The target is a putative Fis-like DNA-binding protein from Gammaproteobacteria.

Target sequence: MNTAEALMADAPIELTSPITEPTPAASQNQSLRDCVEQAMSNYFKHLDGQSVSAVYDLVMAEVEAPMLEVVMKYTRHNQTKAAQVLGLNRGTLRKKLKQYGLL

Starting antibody Fv, numbered sequentially along each chain: VH: QVQLQESGPGLVKPSETLSLTCTVSGGSTSSQYYSWGWIRQPPGKGLEWIGSINPFLTATYNPSLKSRVTISVDTSKNQFSLKMNSMTAADTAVYYCARGGVRVESEGGIIYLRALRYWGQGTLVTVSS VL: QSALTQPPSVSGAPGQRVAISCTGSSANIEYGYSIHWYQQLPRTAPKLLIYGENNRPSGVPDRFSGSQSGTSASLVITGLQPEDEADYFCQSRISSRYPFVFGTGTKVTVL

Here is the predicted structure of the unmutated complex.
């Protein structure tokens, strides 16, 4: 059984409703660009009175961590192959893996 | 200090919907850094993650429960909630709310590891006629 | 059906060292995913004990430590105390969409 496949069966949840409403499951495929735009738009819509900083780092971490996880899985934990797939040198990859607690 | 407190019914009839609320004090459910989650523990058994909602208000759920679980946040009351439909005896458990994310300083900046730093005291939910 | 396996129980006399293993699949521990540890005293909520490989939250004594290597992680308690009698759970992630998977749990008994 493919545990990762079971966990990824979910469709992205669209958060365009007020925060007190249950979010219906989205059944449509969306581009990565659309997903990022929707997530950020929803984030700013629901940001009530809380000051924000470091949003760039927050968003990049949300994208970069799962990207690294998937590529490491795809390359069966082979850092040299993962770096090649990502177009990063191995030192840069190792630094990012440590940053996200993946190494 | 951050504190979390579950509230809701202790007894639910089979096939009915469980509704629990977690009240947060000493912190904000609008935080851009933390996720808010629900975990359960059947008596004498281990821990099972039910689901959590992240700062982008995207909920993720345990695939085995996904079809009948909804998690939401009410920032005006600083609360988050769990609804679980179609309860059965197998759902009898202590239900915990918890905050996910622990700040770690690293060479490349600050990261938030996926650990559950603060837990509510738990509330027993019994499913019985 | 947990992806993280722990021994059901370990025991030791006061003052001794005990170790609790947490063994995972290639999808979590072998790939270097961080392992976190929780202590659950009888009839209480779990409490975060170790996060990342070996960081302790404020208030957790330094006789608790963690390590990871290969497909396994370990929680070590040195100088075992009667109040350490509890259930201990490891936790990791499978993916960004399944961030919290718990180990099967270990009961520590102080003799």
């Amino acid at each position: 059984m493919n545990t990762a496949e079971a966990l990824m069966a979910d469709a992205p949840i669209e958060l365009t409703s007020p925060i007190t409403e249950p979010t219906p499951a989205a059944s449509q495929n969306q581009s990565l660009r659309d997903c990022v735009e929707q997530a950020m738009s929803n984030y700013f819509k629901h940001l009530d009175g809380q000051s924000v900083s470091a949003v760039y780092d927050l968003v990049m971490a949300e994208v970069e961590a799962p990207m690294l996880e998937v590529v490491m899985k795809y390359t069966r934990h082979n850092q040299t192959k993962a770096a090649q797939v990502l177009g990063l040198n191995r030192g840069t990859l190792r630094k990012k893996l440590k940053q996200y607690g993946l190494l | 200090q951050v504190q979390l407190q579950e509230s809701g019914p202790g007894l639910v009839k089979p096939s009915e919907t469980l509704s629990l609320t977690c009240t947060v004090s000493g912190g904000s459910t609008s935080s851009q850094y933390y996720s808010w989650g629900w975990i359960r523990q059947p008596p004498g058994k281990g821990l099972e993650w039910i689901g959590s909602i992240n700062p982008f208000l995207t909920a993720t759920y345990n695939p085995s429960l996904k079809s009948r679980v909804t998690i939401s946040v009410d920032t005006s009351k600083n609360q988050f909630s769990l609804k679980m439909n179609s309860m059965t005896a197998a759902d009898t458990a202590v239900y915990y709310c918890a905050r996910g994310g622990v700040r770690v300083e690293s060479e490349g900046g600050i990261i938030y590891l996926r650990a559950l730093r603060y837990w509510g005291q738990g509330t027993l939910v019994t499913v019985s006629s | 059906q947990s992806a993280l396996t722990q021994p059901p129980s370990v025991s030791g006399a006061p003052g001794q060292r005990v170790a609790i293993s947490c063994t995972g699949s290639s999808a979590n521990i072998e790939y270097g995913y961080s392992i976190h540890w929780y202590q659950q005293l009888p009839r209480t909520a779990p409490k975060l004990l170790i996060y990342g490989e070996n960081n302790r939250p404020s208030g957790v004594p330094d006789r608790f430590s963690g390590s990871q290597s290969g497909t396994s992680a370990s929680l070590v308690i040195t100088g075992l105390q009667p109040e350490d009698e509890a259930d201990y759970f490891c936790q990791s992630r499978i993916s960004s969409r399944y961030p919290f998977v718990f180990g099967t749990g270990t009961k520590v008994t102080v003799l």

All structures and binding effects here are model predictions, and experiments might show otherwise.

The first round makes the heavy-chain substitutions Q32→G/V102→L. Q32, in CDR-H1, hydrogen-bonds to the backbone of target S53 and rests against target L58, while V102, in CDR-H3, has no lasting contact. On evaluation, this design is predicted to bind far more strongly than the start, and it becomes the template for further substitutions. G32 only grazes target L58, and the new leucine still finds no steady partner. The pose shifts, however, bringing heavy-chain S28, Y33 and P55 onto target Q50, L58 and Y43, respectively. The gain probably comes from this reseating, though neither substitution can be credited alone.

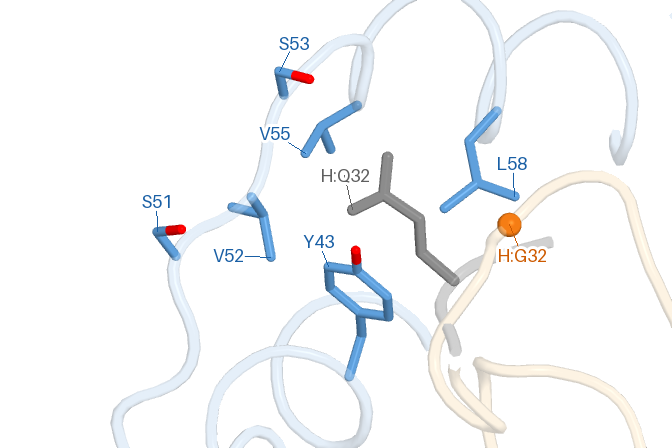
Heavy-chain Q32→G near target Y43, S53 and L58, with the old side chain in gray, the new residue in orange and the target in blue. Here and below, any dashes link polar atoms that lie close in one sampled model; the description keeps to bonds found in a majority of the models.

Next is light-chain S34→G, in CDR-L1, where the serine forms a backbone-to-backbone hydrogen bond with target G101. In terms of predicted binding, the variant is inferior to the template, which stays. The glycine hardly meets G101, the pose moves, and heavy-chain I111 comes off target Q99. Glycine has the same backbone groups, so its extra flexibility may be what loosens the bond.

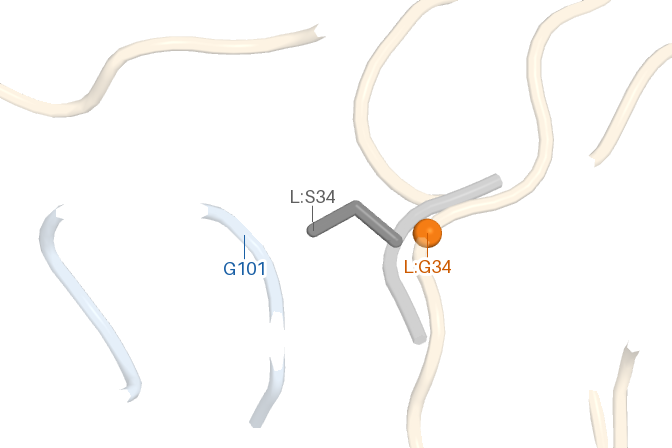
Light-chain S34→G beside target G101.

Light-chain R93→Y replaces a CDR-L3 arginine that forms a salt bridge with target E69 and leans on target L102. Under this substitution, computed affinity goes up, and the design becomes the template. The tyrosine hydrogen-bonds to E69 and lies against both residues. As the pose adjusts, heavy-chain Y33 gains a hydrogen bond to target E62, and heavy-chain R114 one to the backbone of target Y100, while light-chain S34 and S96 each lose one, to target G101 and E69. The ring's packing and the new bonds seem to outweigh the lost charge pair.

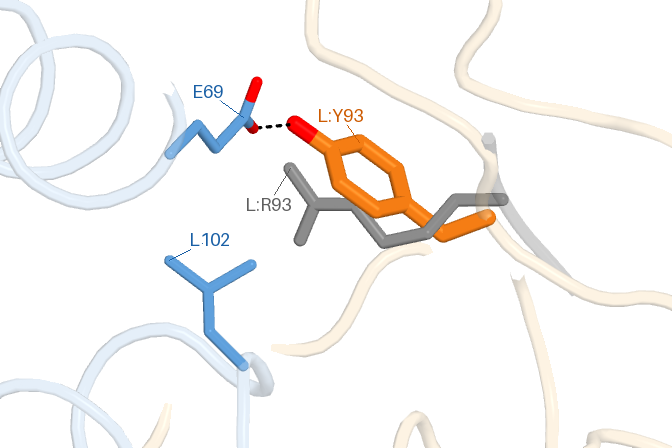
Light-chain R93→Y with target E69 and L102, the old binder laid onto the new pose.

Heavy-chain L57→V/light-chain Y31→W alters a CDR-H2 leucine touching target N42 and H46, and a CDR-L1 tyrosine touching target H77. When the pair is applied, binding is expected to weaken, so the template stands. The valine reaches only H46, the tryptophan keeps H77 and adds a hydrogen bond to it, and heavy-chain Y33 loses its bond to target E62. The added bond apparently fails to repay those losses.

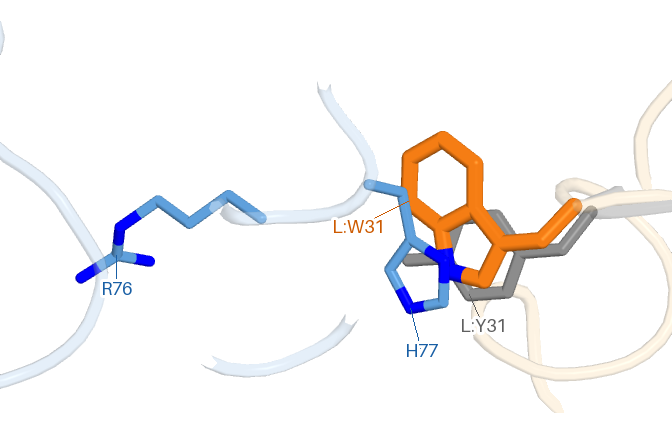
Light-chain Y31→W beside target R76 and H77.

Light-chain Y31→F/Y33→R changes two CDR-L1 tyrosines, which sit against target H77 and L102, respectively. Set against the template, the prediction is far worse, and the pair is dropped. The complex cannot be placed reliably, so there are no contacts to explain the result.

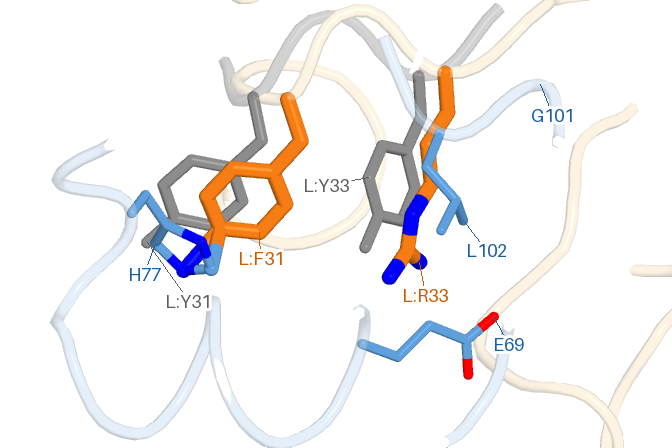
Light-chain Y31→F/Y33→R with target E69, H77, G101 and L102.

Light-chain S96→A removes the hydroxyl from a CDR-L3 serine whose backbone hydrogen-bonds to target E69. This binder is predicted to bind more weakly than the template and is set aside. Alanine keeps the same backbone bond, so the contacts do not account for the drop.

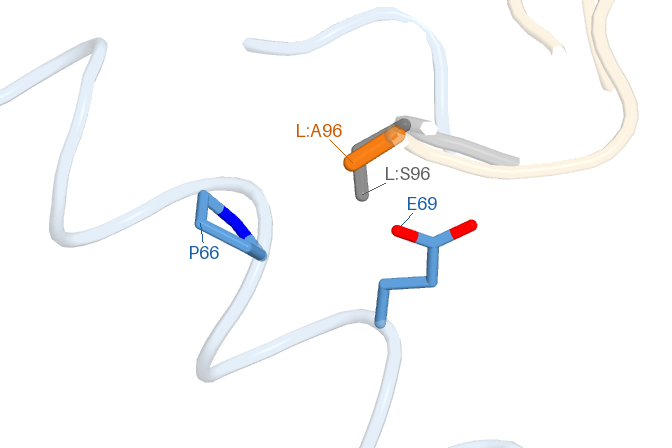
Light-chain S96→A near target P66 and E69.

The next round makes heavy-chain Y112→L, in CDR-H3. The tyrosine pairs its backbone with that of target Q99 and lays its ring against target Y100. For binding the target, the modelled variant is far inferior to the template. Leucine preserves the backbone bond but loses Y100, and heavy-chain Y33 gives up both its contact with target A61 and its hydrogen bond to target E62. The packing between the two tyrosines may therefore brace the interface beyond this loop.

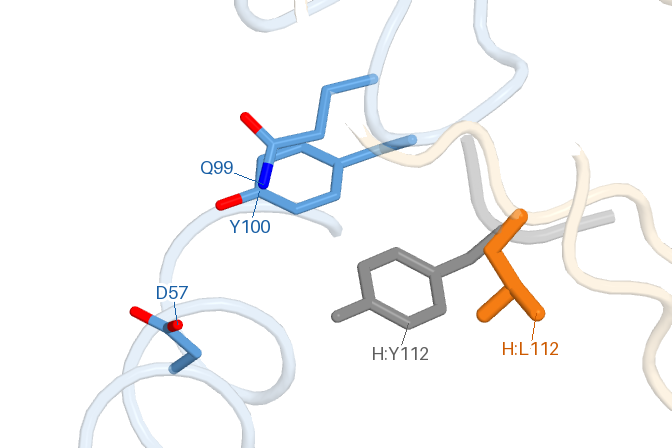
Heavy-chain Y112→L with target D57, Q99 and Y100.

Heavy-chain Y112→F/light-chain Y33→F takes the hydroxyl off two tyrosines, the first engaging target Q99 and Y100, the second target L102. Under these substitutions, predicted affinity falls steeply, and the template stays. Light-chain F33 still meets L102, whereas heavy-chain F112 holds the backbone bond but loses Y100, just as leucine does. That suggests an aromatic ring alone is insufficient at 112, although the light-chain change may contribute.

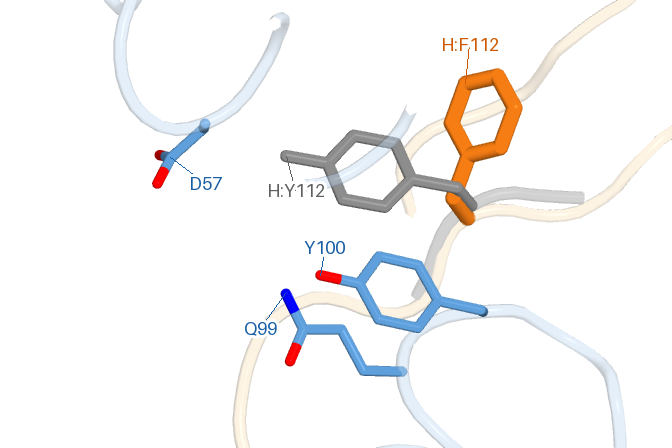
Heavy-chain Y112→F with target D57, Q99 and Y100.

Heavy-chain S30→I/Y33→G returns to CDR-H1. S30 hydrogen-bonds to the backbone of target H46, and Y33 covers target L58, A61 and E62, with a hydrogen bond to the glutamate. With both applied, binding is expected to strengthen, and this becomes the template. The isoleucine nestles against target Y43, H46 and L47. The glycine merely brushes L58, and heavy-chain P55 moves from Y43 onto L58. Covering this largely nonpolar helical patch plausibly compensates for the missing tyrosine, though the round does not separate the two effects.

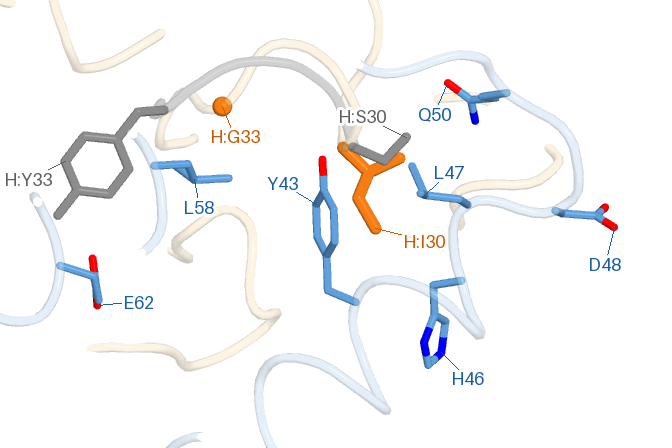
Heavy-chain S30→I/Y33→G among target Y43, H46, L47, L58 and E62.

In heavy-chain L113→I/light-chain Y31→F, the leucine starts out skimming target G101 and the tyrosine resting on target H77. Relative to the template, the computed result is worse. I113 has no stable contact, while F31 stays on H77 and hydrogen-bonds to it through its own backbone. The pose shifts: heavy-chain I111 reaches target K98, and heavy-chain Y112 and R114 bond to the backbone of G101, but Y112 stops packing against target Q99. The rearranged CDR-H3 may fit less well despite its added bonds.

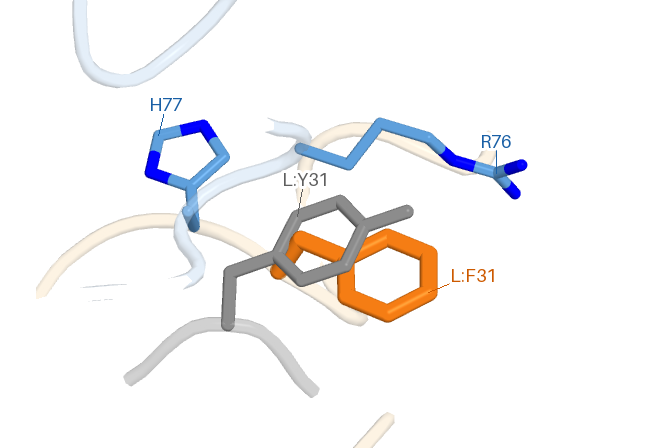
Light-chain Y31→F near target R76 and H77, the old binder laid onto the new pose.

Heavy-chain S35→Y/light-chain Y31→F couples the same change beside target H77 with one at a CDR-H1 serine that has no regular target contact. This design is predicted to bind far more weakly than the template. F31 keeps H77, and Y35 finds no partner. In the shifted pose, heavy-chain S28 loses its bond to target Q50, heavy-chain I30 slides from target Y43 to Q50, and heavy-chain F56 picks up target M40. Added bulk at 35 could be displacing the loop indirectly.

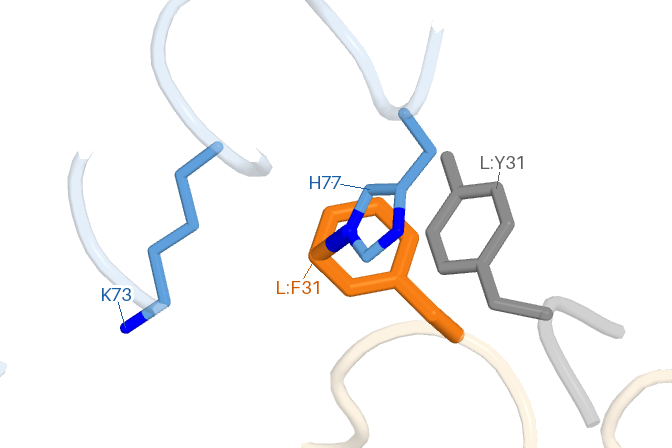
Light-chain Y31→F near target K73 and H77, the old binder laid onto the new pose.

Heavy-chain I30→V/light-chain G32→N shortens the isoleucine lying on target Y43, H46 and L47, and replaces a glycine that lightly touches target G101 and L103. In predicted binding, the pair is far inferior to the template. Valine contacts L47 and target Q50 and bonds to Y43 through its backbone, but packs against neither aromatic ring. The asparagine only grazes L103. Heavy-chain F56 and L57 gain target M40 and Y43, apparently too little to offset poorer coverage at 30 or any cost of replacing the glycine.

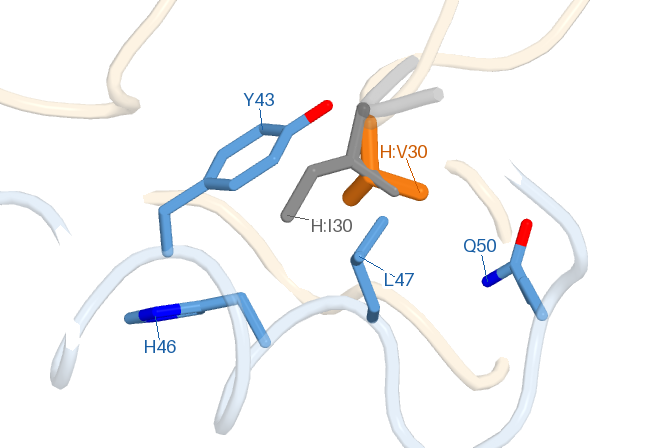
Heavy-chain I30→V with target Y43, H46, L47 and Q50.

Heavy-chain L57→W/R114→F changes a leucine on target H46 and a CDR-H3 arginine that forms a salt bridge with target E69 and bonds to the backbone of target Y100. Under this pair, modelled affinity drops sharply, and the template stays. Tryptophan spans target N42 and H46, but phenylalanine makes no sustained contact. The pose moves, taking heavy-chain I30 off target Y43 and H46. Losing the arginine's polar anchoring is a likely cause, though the tryptophan's bulk may also matter.

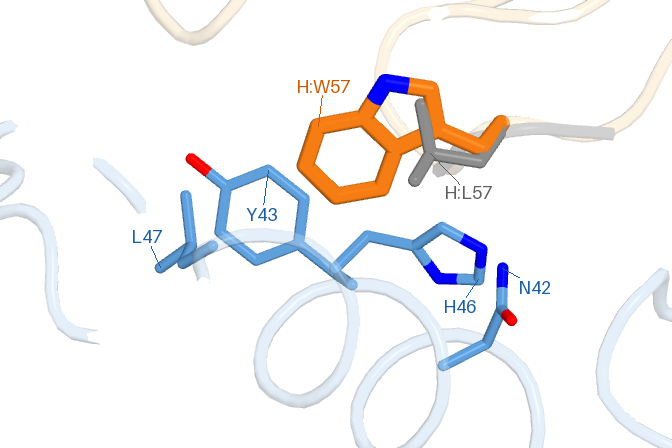
Heavy-chain L57→W near target N42, Y43, H46 and L47, the old binder laid onto the new pose.

Heavy-chain I30→S/Y112→W replaces the isoleucine on target Y43, H46 and L47 and the tyrosine on target Q99 and Y100. When both are applied, binding is expected to weaken greatly, so neither is kept. Serine offers only a hydrogen bond to target Q50, and tryptophan retains only the backbone bond to Q99. Heavy-chain P55 regains Y43, but the loss of side-chain packing at two separate sites probably dominates.

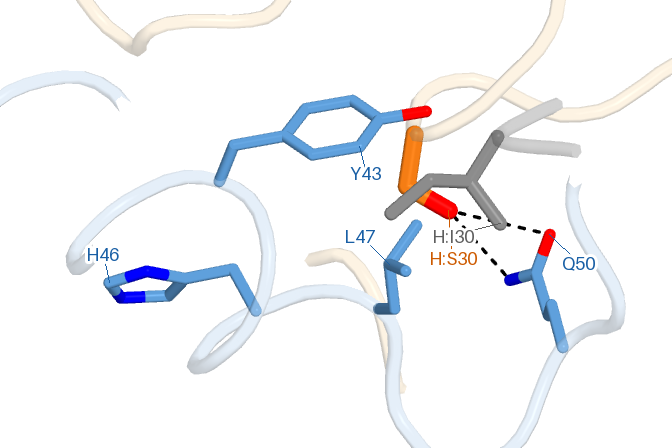
Heavy-chain I30→S with target Y43, H46, L47 and Q50.

Heavy-chain I30→Y changes only that isoleucine on target Y43, H46 and L47. Compared with the template, the prediction is far worse. The tyrosine bonds to Y43 through its backbone, but its side chain lies against target L47, Q50 and V52 and hydrogen-bonds to Q50. The pose shifts, heavy-chain S28 loses Q50, heavy-chain F56 loses target A39, and the backbone bond of heavy-chain Y112 moves from target Q99 to K98. The ring seems too large for the isoleucine's niche, with effects reaching CDR-H3.

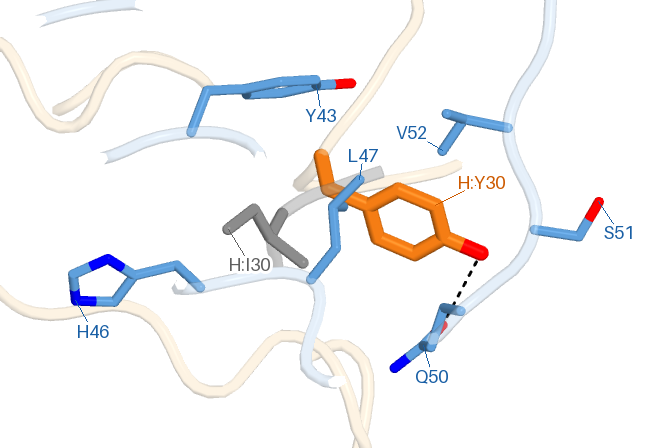
Heavy-chain I30→Y among target Y43, H46, L47, Q50 and V52.

Light-chain Y33→K/Y93→F alters two tyrosines touching target L102, of which Y93 also contacts and hydrogen-bonds to target E69. This binder is predicted to bind about as strongly as the template, which is retained. The lysine only skims target G101 and L102, and the phenylalanine keeps L102 but releases E69. Heavy-chain I30 also loses target H46. New hydrogen bonds may compensate, from heavy-chain F56 to target N42 and from light-chain G32 and S96 to target L103 and E69.

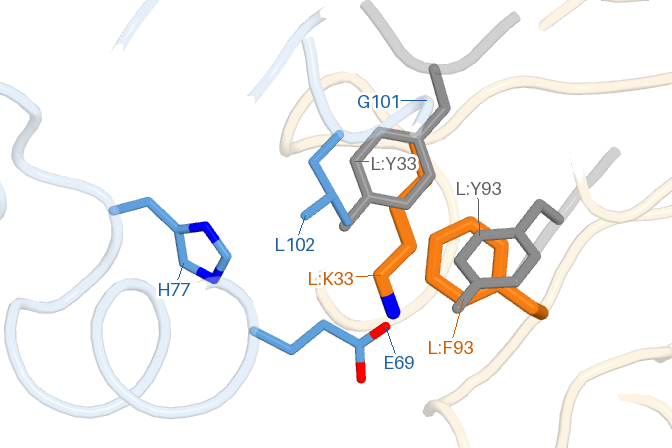
Light-chain Y33→K/Y93→F with target E69, H77, G101 and L102.

The best design overall carries heavy-chain S30→I/Q32→G/Y33→G/V102→L and light-chain R93→Y. Its interface is modelled with confidence, and it is predicted to bind far better than the start.

Final sequence: VH: QVQLQESGPGLVKPSETLSLTCTVSGGSTISGGYSWGWIRQPPGKGLEWIGSINPFLTATYNPSLKSRVTISVDTSKNQFSLKMNSMTAADTAVYYCARGGLRVESEGGIIYLRALRYWGQGTLVTVSS VL: QSALTQPPSVSGAPGQRVAISCTGSSANIEYGYSIHWYQQLPRTAPKLLIYGENNRPSGVPDRFSGSQSGTSASLVITGLQPEDEADYFCQSYISSRYPFVFGTGTKVTVL

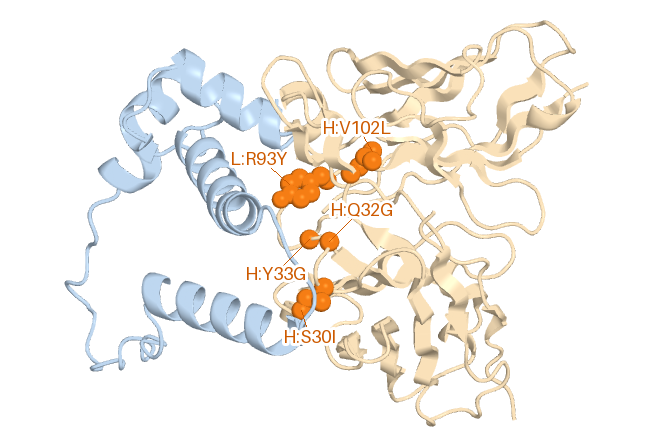
The whole final complex, with the target in pale blue, the binder in pale orange and the side chains that differ from the start as orange spheres.

Against this target, the predictions favor well-fitted nonpolar side chains on the helical surface. Heavy-chain 30 does best with isoleucine against target Y43, H46 and L47: tyrosine is far worse, as are the paired substitutions containing valine or serine. Beside it, heavy-chain F56, never varied, spans target A39, Y43, L58, V59 and E62, flanked by heavy-chain P55 and L57. Small polar residues line this patch, with heavy-chain S28 and S31 bonding to target Q50 and heavy-chain N54 to target E62. Glycines at heavy-chain 32 and 33 accompany gains, though neither is tested alone.

Around the target's C-terminus, the predictions favor tyrosine at heavy-chain 112, the only residue tried there that packs against target Y100, and arginine at heavy-chain 114 to link target E69 with the Y100 backbone. Light-chain 93 prefers an aromatic ring against target L102, possibly without needing the hydroxyl, and light-chain 34 and 96 do best left as serine. Light-chain Y31 is safest kept on target H77, although its replacements all come with a second substitution. The changes to avoid are those that trade fitted packing for extra hydrogen bonds, or add bulk that may push CDR-H1 off its patch.